Target, a DinB-like domain-containing protein: MKRSELTDADCPQFYRGYLDTLPGDADLLEMLERQHRNFPEFILSIPDNLMGHRYADGKWSVAECLGHVYDAERVFQYRAVCFGRKDATPLPGFDQDTWISGNPSREWSRERHIEEYQAVRKSTLSLFRDFSREDLAYLGTASGKTISLGAIGFIICGHQRHHRNIIRSRYLGE

Starting minibinder: MKYYVFEADEELLEDILSRADEVEIEQLSPNTYAIYVRIRRYGGRTYKFIVTPRGITLILYEDGGFRFRR

Backbone model:
């Protein structure tokens, strides 16, 4: 499935910014796998002494941004499981600030961040490997919005890329 | 000297090259190249790619790694 196959029916406008980080010819499984291989380099490219850095008061640290990426991917995995089983129960959103407050990732080494990321993404790959094209077209409800299973997969990729871009530009001055 | 070794691909090579401040290329054999990259922001990062017909290996140096000539 290519990112360009998604229509307005697949994805709320709220998530469009995440999809816009991805090439139109991006294949879902290929992108998930490529990110799995390449994101550990990104984490290690962050100087160790900048993991706790905040570019302004009230902003997350680098480590907290990464922890949010892992947390969000787990939420998206749960939504993908529900949609893949055709469970039509509307699914809740989550309070990302509250979750960051409870997330121990701010204390982790870069290597521990990689371990967490690799575990989460390996689970995502295992889950999405077996979805058919028909499964990916399924529309469910999450956080009060209609979204397809296929769109959830691309949002996982785009959300990670969005936060990588933020860290590079706002925190690392790239 | 602390470093990390990765299996890389063309996308990772292009990403790091697009952000490079310094690039040096060394031919190691007829079909094998070393590409040395430095990104200077926030203490600097030094990368070495070994490019062969079979694939790309990335070495990320924690603390400078190697010095560019000049």
């Amino acid at each position: 499935m290519k990112r360009s196959e998604l229509t307005d029916a697949d994805c709320p406008q709220f998530y469009r910014g995440y999809l816009d980080t991805l090439p139109g010819d991006a294949d879902l499984l290929e992108m998930l796998e490529r990110q799995h291989r390449n994101f550990p380099e990104f984490i290690l490219s962050i100087p160790d002494n900048l993991m706790g850095h905040r570019y302004a008061d009230g902003k997350w640290s680098v480590a907290e941004c990464l922890g949010h990426v892992y947390d969000a991917e787990r939420v998206f995995q749960y939504r993908a499981v529900c949609f893949g089983r055709k469970d039509a129960t509307p699914l809740p959103g989550f309070d990302q600030d509250t979750w960051i407050s409870g997330n121990p990732s701010r204390e982790w080494s870069r290597e521990r961040h990689i371990e967490e990321y690799q575990a989460v993404r390996k689970s995502t790959l295992s889950l999405f490997r077996d979805f058919s094209r028909e499964d990916l077209a399924y529309l469910g409800t999450a956080s009060g919005k209609t979204i397809s299973l296929g769109a959830i997969g691309f949002i996982i990729c785009g959300h990670q890329r969005h936060h990588r871009n933020i860290i590079r530009s706002r925190y690392l001055g790239e | 000297m602390k470093y990390y070794v990765f299996e890389a691909d063309e996308e990772l090579l292009e990403d790091i090259l697009s952000r490079a401040d310094e690039v040096e290329i060394e031919q190691l054999s007829p079909n094998t190249y070393a590409i040395y990259v430095r990104i200077r922001r926030y203490g600097g990062r030094t990368y070495k790619f070994i490019v062969t017909p079979r694939g790309i290996t990335l070495i990320l140096y924690e603390d400078g790694g190697f010095r560019f000539r000049r």

Nothing here is measured: all structures and effects on binding are computed predictions.

## Variant 1: L12I

Q: With L12I, is binding to the target tightened or loosened?

A: Loosened, the prediction suggests, so the starting design remains the template, the best design so far. In the binder's first helix, L12 rests against target N38 and E41. The variant has no reliable pose, but isoleucine branches closer to the backbone and may suit both the helix and this patch less well.

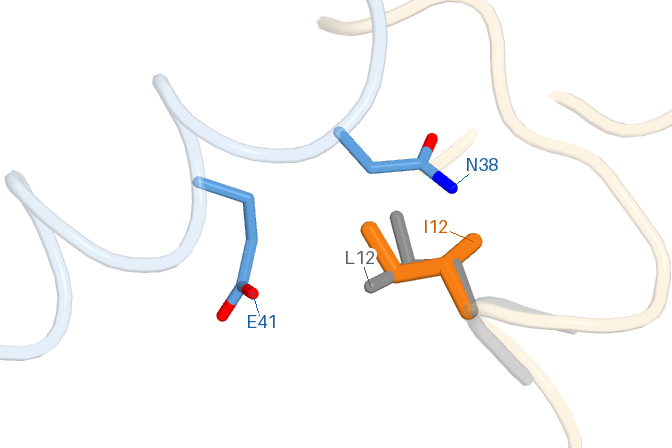
L12I beside target N38 and E41, with the old side chain gray, the new one orange and target residues blue. Throughout, dashed lines are the polar contacts of just the one model drawn; the text follows the consensus of the predictions, so the two can differ.

## Variant 2: L58H

Q: Compare the L58H variant with the template: which binds more tightly?

A: The template, by a wide predicted margin. Binder L58, in strand 5, only grazes target E41, yet with histidine the complex cannot be modelled with confidence. A polar ring may disrupt the binder's own hydrophobic packing.

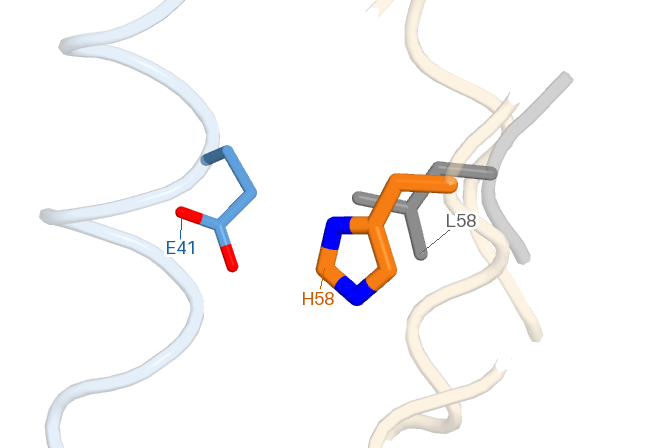
L58H with target E41.

## Variant 3: G44D

Q: Would the G44D variant outcompete the template for the target?

A: Yes, it is predicted to, and it becomes the template. Neither residue at this binder loop position touches the target consistently. Elsewhere, binder D15 is no longer close to the like-charged target E41, while binder F6 and Y47 lose packing against target P40 and E41, respectively. Reduced repulsion may help, but the contacts do not clearly explain the gain.

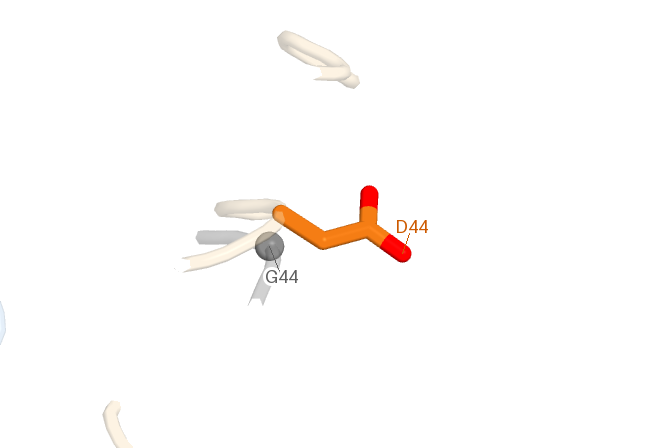
G44D, with no target residue near enough to draw.

## Variant 4: F49L

Q: Does F49L strengthen the binder's hold on the target?

A: Yes, predicted binding strengthens greatly, and F49L joins G44D in the template. Neither side chain at this strand 4 position makes a lasting target contact. Binder I39 gains packing against target E174, and binder R41 gains a hydrogen bond to the backbone of target S45 while leaving target G173.

Against that, binder R45 loses its hydrogen bond to the backbone of target L44, and binder D15 again approaches target E41. The benefit is probably indirect: the smaller leucine may let the fold present its other side chains better.

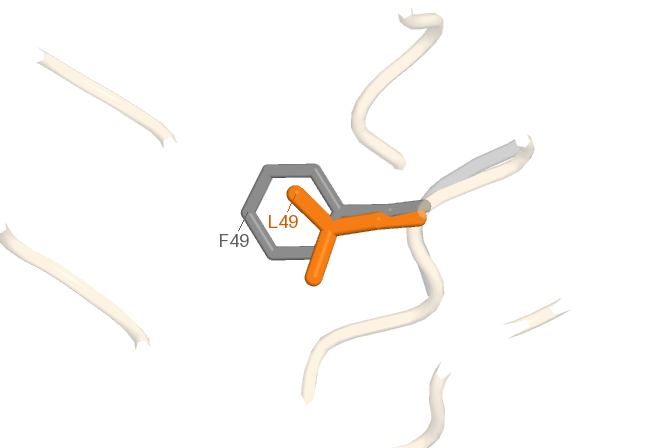
F49L, with no target residue within drawing range.

## Variant 5: R41Q

Q: Does R41Q leave the target bound more firmly than the template does?

A: No, far less firmly in the prediction. Binder loop residue R41 lies against target S45, L172 and E174, hydrogen bonds to the S45 backbone and forms a salt bridge with E174. Glutamine keeps only the packing against E174. Binder Y42 gains a hydrogen bond to that glutamate, but this apparently cannot replace arginine's reach and positive charge.

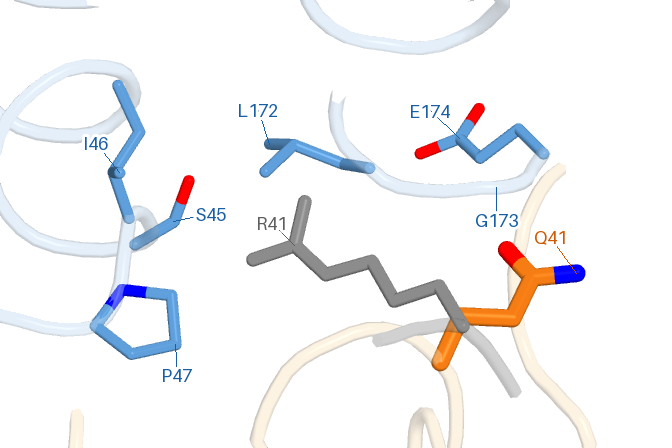
R41Q among target S45, I46, P47, L172, G173 and E174.

## Variant 6: D9E

Q: How does the D9E variant bind compared with the template?

A: It is predicted to bind much more weakly. From a binder loop, D9 forms a salt bridge with target R37 and a hydrogen bond with target N38. Glutamate keeps the hydrogen bond but loses the bridge, resting against target R34 instead. The charge is unchanged, so the extra methylene probably puts the carboxylate out of position.

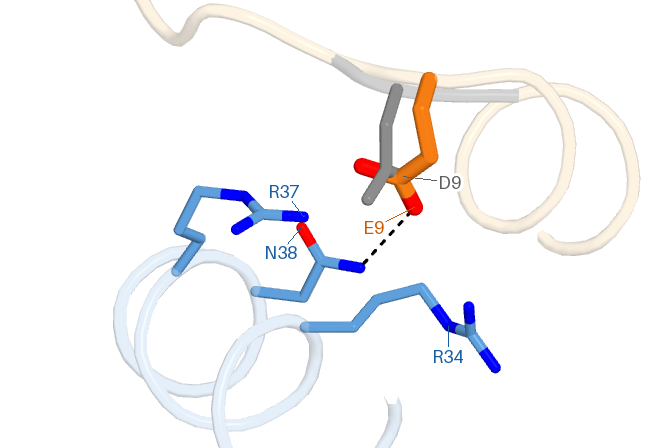
D9E with target R34, R37 and N38.

## Variant 7: Y47L

Q: Does Y47L tighten or loosen binding?

A: It loosens predicted binding sharply. Binder Y47, in strand 4, hydrogen bonds to target E41. The variant gives no dependable pose, but leucine has no hydroxyl to offer that carboxylate, a plausible reason for the loss.

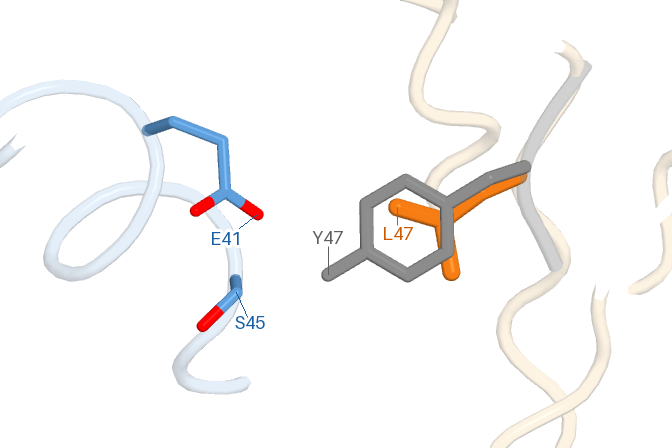
Y47L laid onto the template's pose, with target E41 and S45.

## Variant 8: E11R

Q: Which binds more tightly, the E11R variant or the template?

A: The template is expected to, by far. In the binder's first helix, E11 lies against target R34 and forms salt bridges with it and target R161. The variant's placement is uncertain, but reversing the charge likely turns attraction to these arginines into repulsion.

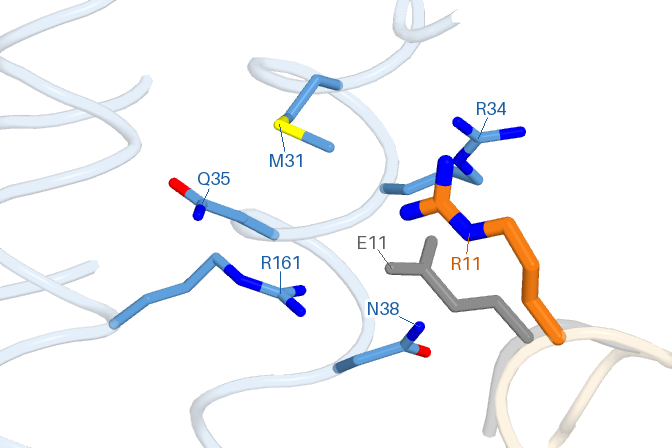
E11R laid onto the template's pose, with target M31, R34, Q35, N38 and R161.

## Variant 9: Y4R

Q: Would the Y4R variant beat the template in a contest for the target?

A: No, it is predicted to lose heavily. Binder Y4, in strand 1, sits against target L44 and hydrogen bonds to target R110. Arginine still touches L44 but trades the hydrogen bond for a salt bridge with target E111. Binder R41 also loses its hydrogen bond to target S45 and its packing against target L172. A neutral aromatic ring may fit better beside a leucine and a positive charge.

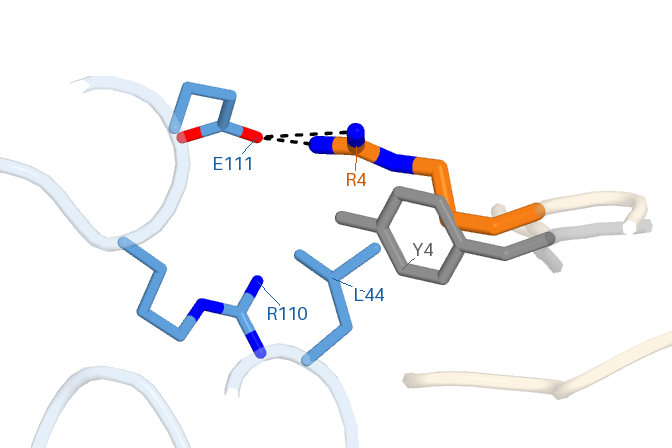
Y4R with target L44, R110 and E111.

## Variant 10: R45G

Q: Does R45G give the binder a stronger grip?

A: No, computed binding gets much weaker. Binder R45, in strand 4, lies along target S45 and P47 and hydrogen bonds to the S45 backbone. Glycine keeps none of this and may also loosen the strand. These costs seem to outweigh removing a positive charge near target R110.

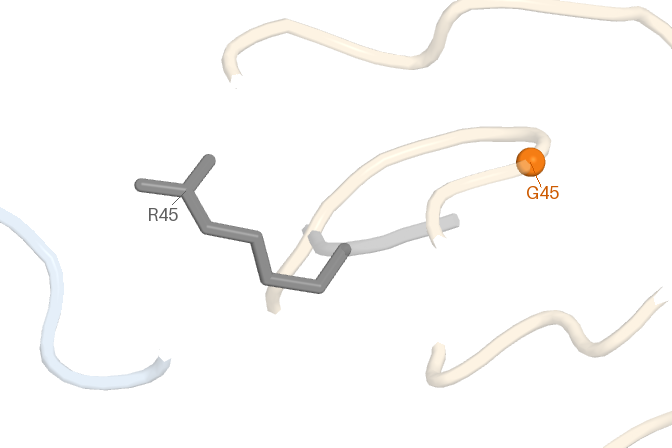
R45G, with the old binder laid onto the new pose and no target residue close enough to draw.

## Variant 11: Y47S

Q: Is the target held more firmly by the Y47S variant than by the template?

A: No, much less firmly, as modelled. Serine retains a hydroxyl but makes no steady target contact, so the hydrogen bond to target E41 disappears, although binder R19 now pairs with E41. Together with Y47L, this suggests that the position needs both tyrosine's hydroxyl and the ring that carries it within reach.

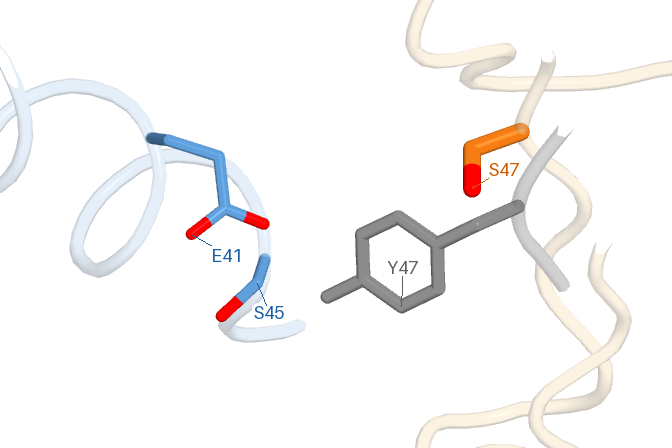
Y47S with target E41 and S45.

## Variant 12: R19W

Q: How does binding by the R19W variant compare with the template's?

A: It is far weaker in the prediction. Binder R19, in the first helix, forms a salt bridge with target E174 and leans against target R168 despite their like charges. No trustworthy pose emerges with tryptophan, which cannot form the bridge and may be too bulky here.

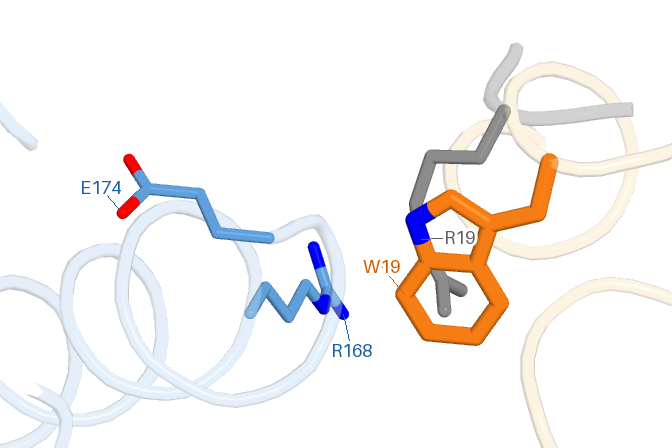
R19W with target R168 and E174.

## Variant 13: E62Y

Q: With E62Y, does binding become tighter or looser?

A: Much looser, according to the prediction. Binder loop residue E62 forms a salt bridge with target R110. Tyrosine instead touches target S45, P47 and R110 and hydrogen bonds to R110 and the target's L44 backbone. Elsewhere, binder D15 loses a salt bridge with target R164, and binder R41 its hydrogen bond to target S45. The added contacts apparently cannot offset the lost charge pairing and these shifts.

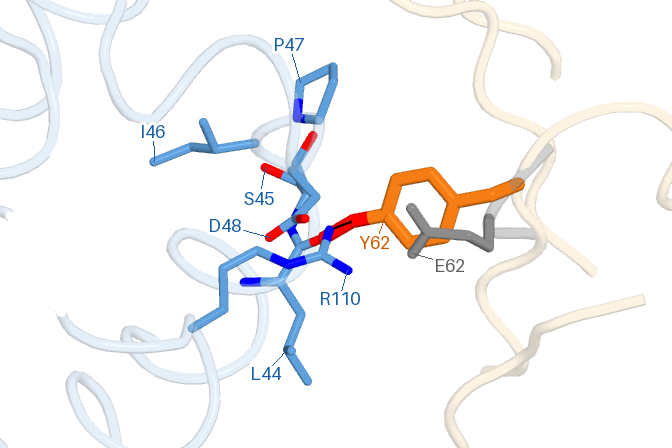
E62Y among target L44, S45, I46, P47, D48 and R110.

## Variant 14: D9Y

Q: Of the D9Y variant and the template, which holds the target more tightly?

A: The prediction strongly favors the template. The variant has no convincing pose, and tyrosine lacks the charge that pairs binder D9 with target R37. Read alongside D9E, this suggests that the loop needs a side chain both short and acidic.

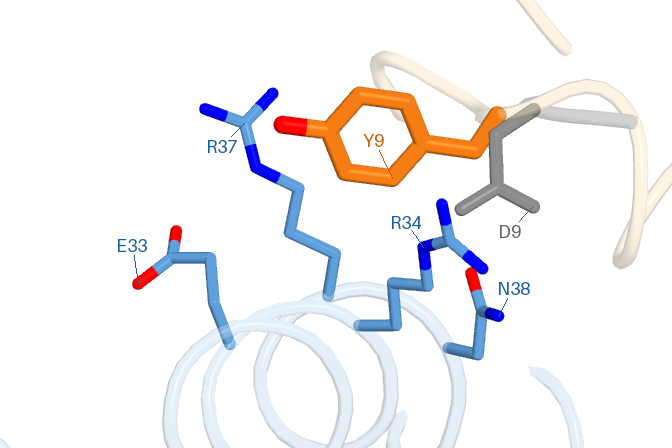
D9Y with target E33, R34, R37 and N38.

## Variant 15: I39L

Q: Would the I39L variant outcompete the template?

A: No, it is expected to lose by a large margin. Binder I39, in strand 3, touches target E174, whereas leucine makes no consistent contact. Nearby, binder R41 loses its salt bridge with E174, its packing against target L172 and its hydrogen bond to target S45. Isoleucine's branching, well suited to strands, may help position that loop.

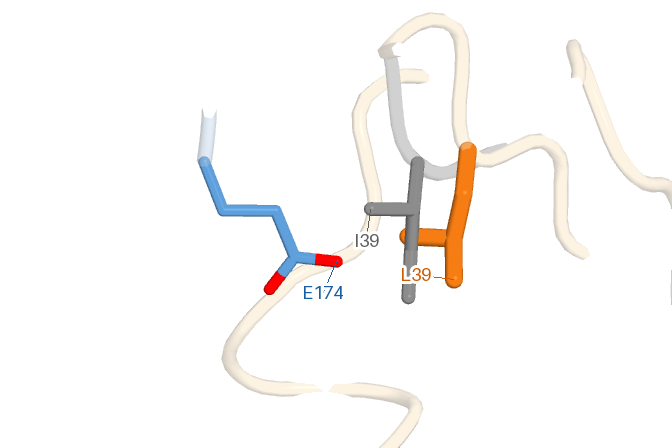
I39L with target E174.

## What the target wants

The best design overall is G44D+F49L, predicted to bind far better than the start: MKYYVFEADEELLEDILSRADEVEIEQLSPNTYAIYVRIRRYGDRTYKLIVTPRGITLILYEDGGFRFRR

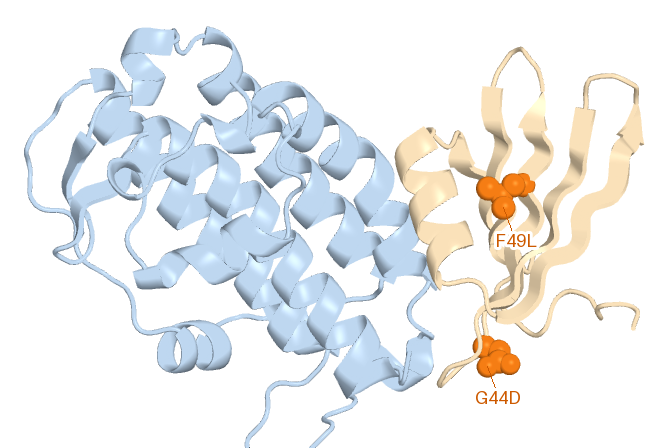
The final complex, with the target pale blue, the binder pale orange and the G44D+F49L side chains as orange spheres.

The predictions favor acidic binder residues facing the target's arginines: a short D9 at R37, E11 at R34 and R161, and E62 at R110. Binder D15 pairs with target R164 and R168, though no variant tests it. Target E174 is best met by binder R19 and R41, with I39 alongside.

Around target E41, L44 and S45, the predictions favor binder Y47 for its hydrogen bond, Y4 for aromatic packing, and R41 and R45 for reaching the target backbone. Binder F6, Y42 and L60 add untested packing, and leucine is preferred at binder positions 12 and 58. Binder D44 and L49 are favored without steady target contact, so positions outside the interface deserve attention too.

The predictions discourage removing or reversing paired charges, shortening side chains that reach a hydrogen-bond partner, and putting bulky rings in place of salt bridges. Even conservative mutations at contact positions, such as D9E, L12I and I39L, weaken modelled binding.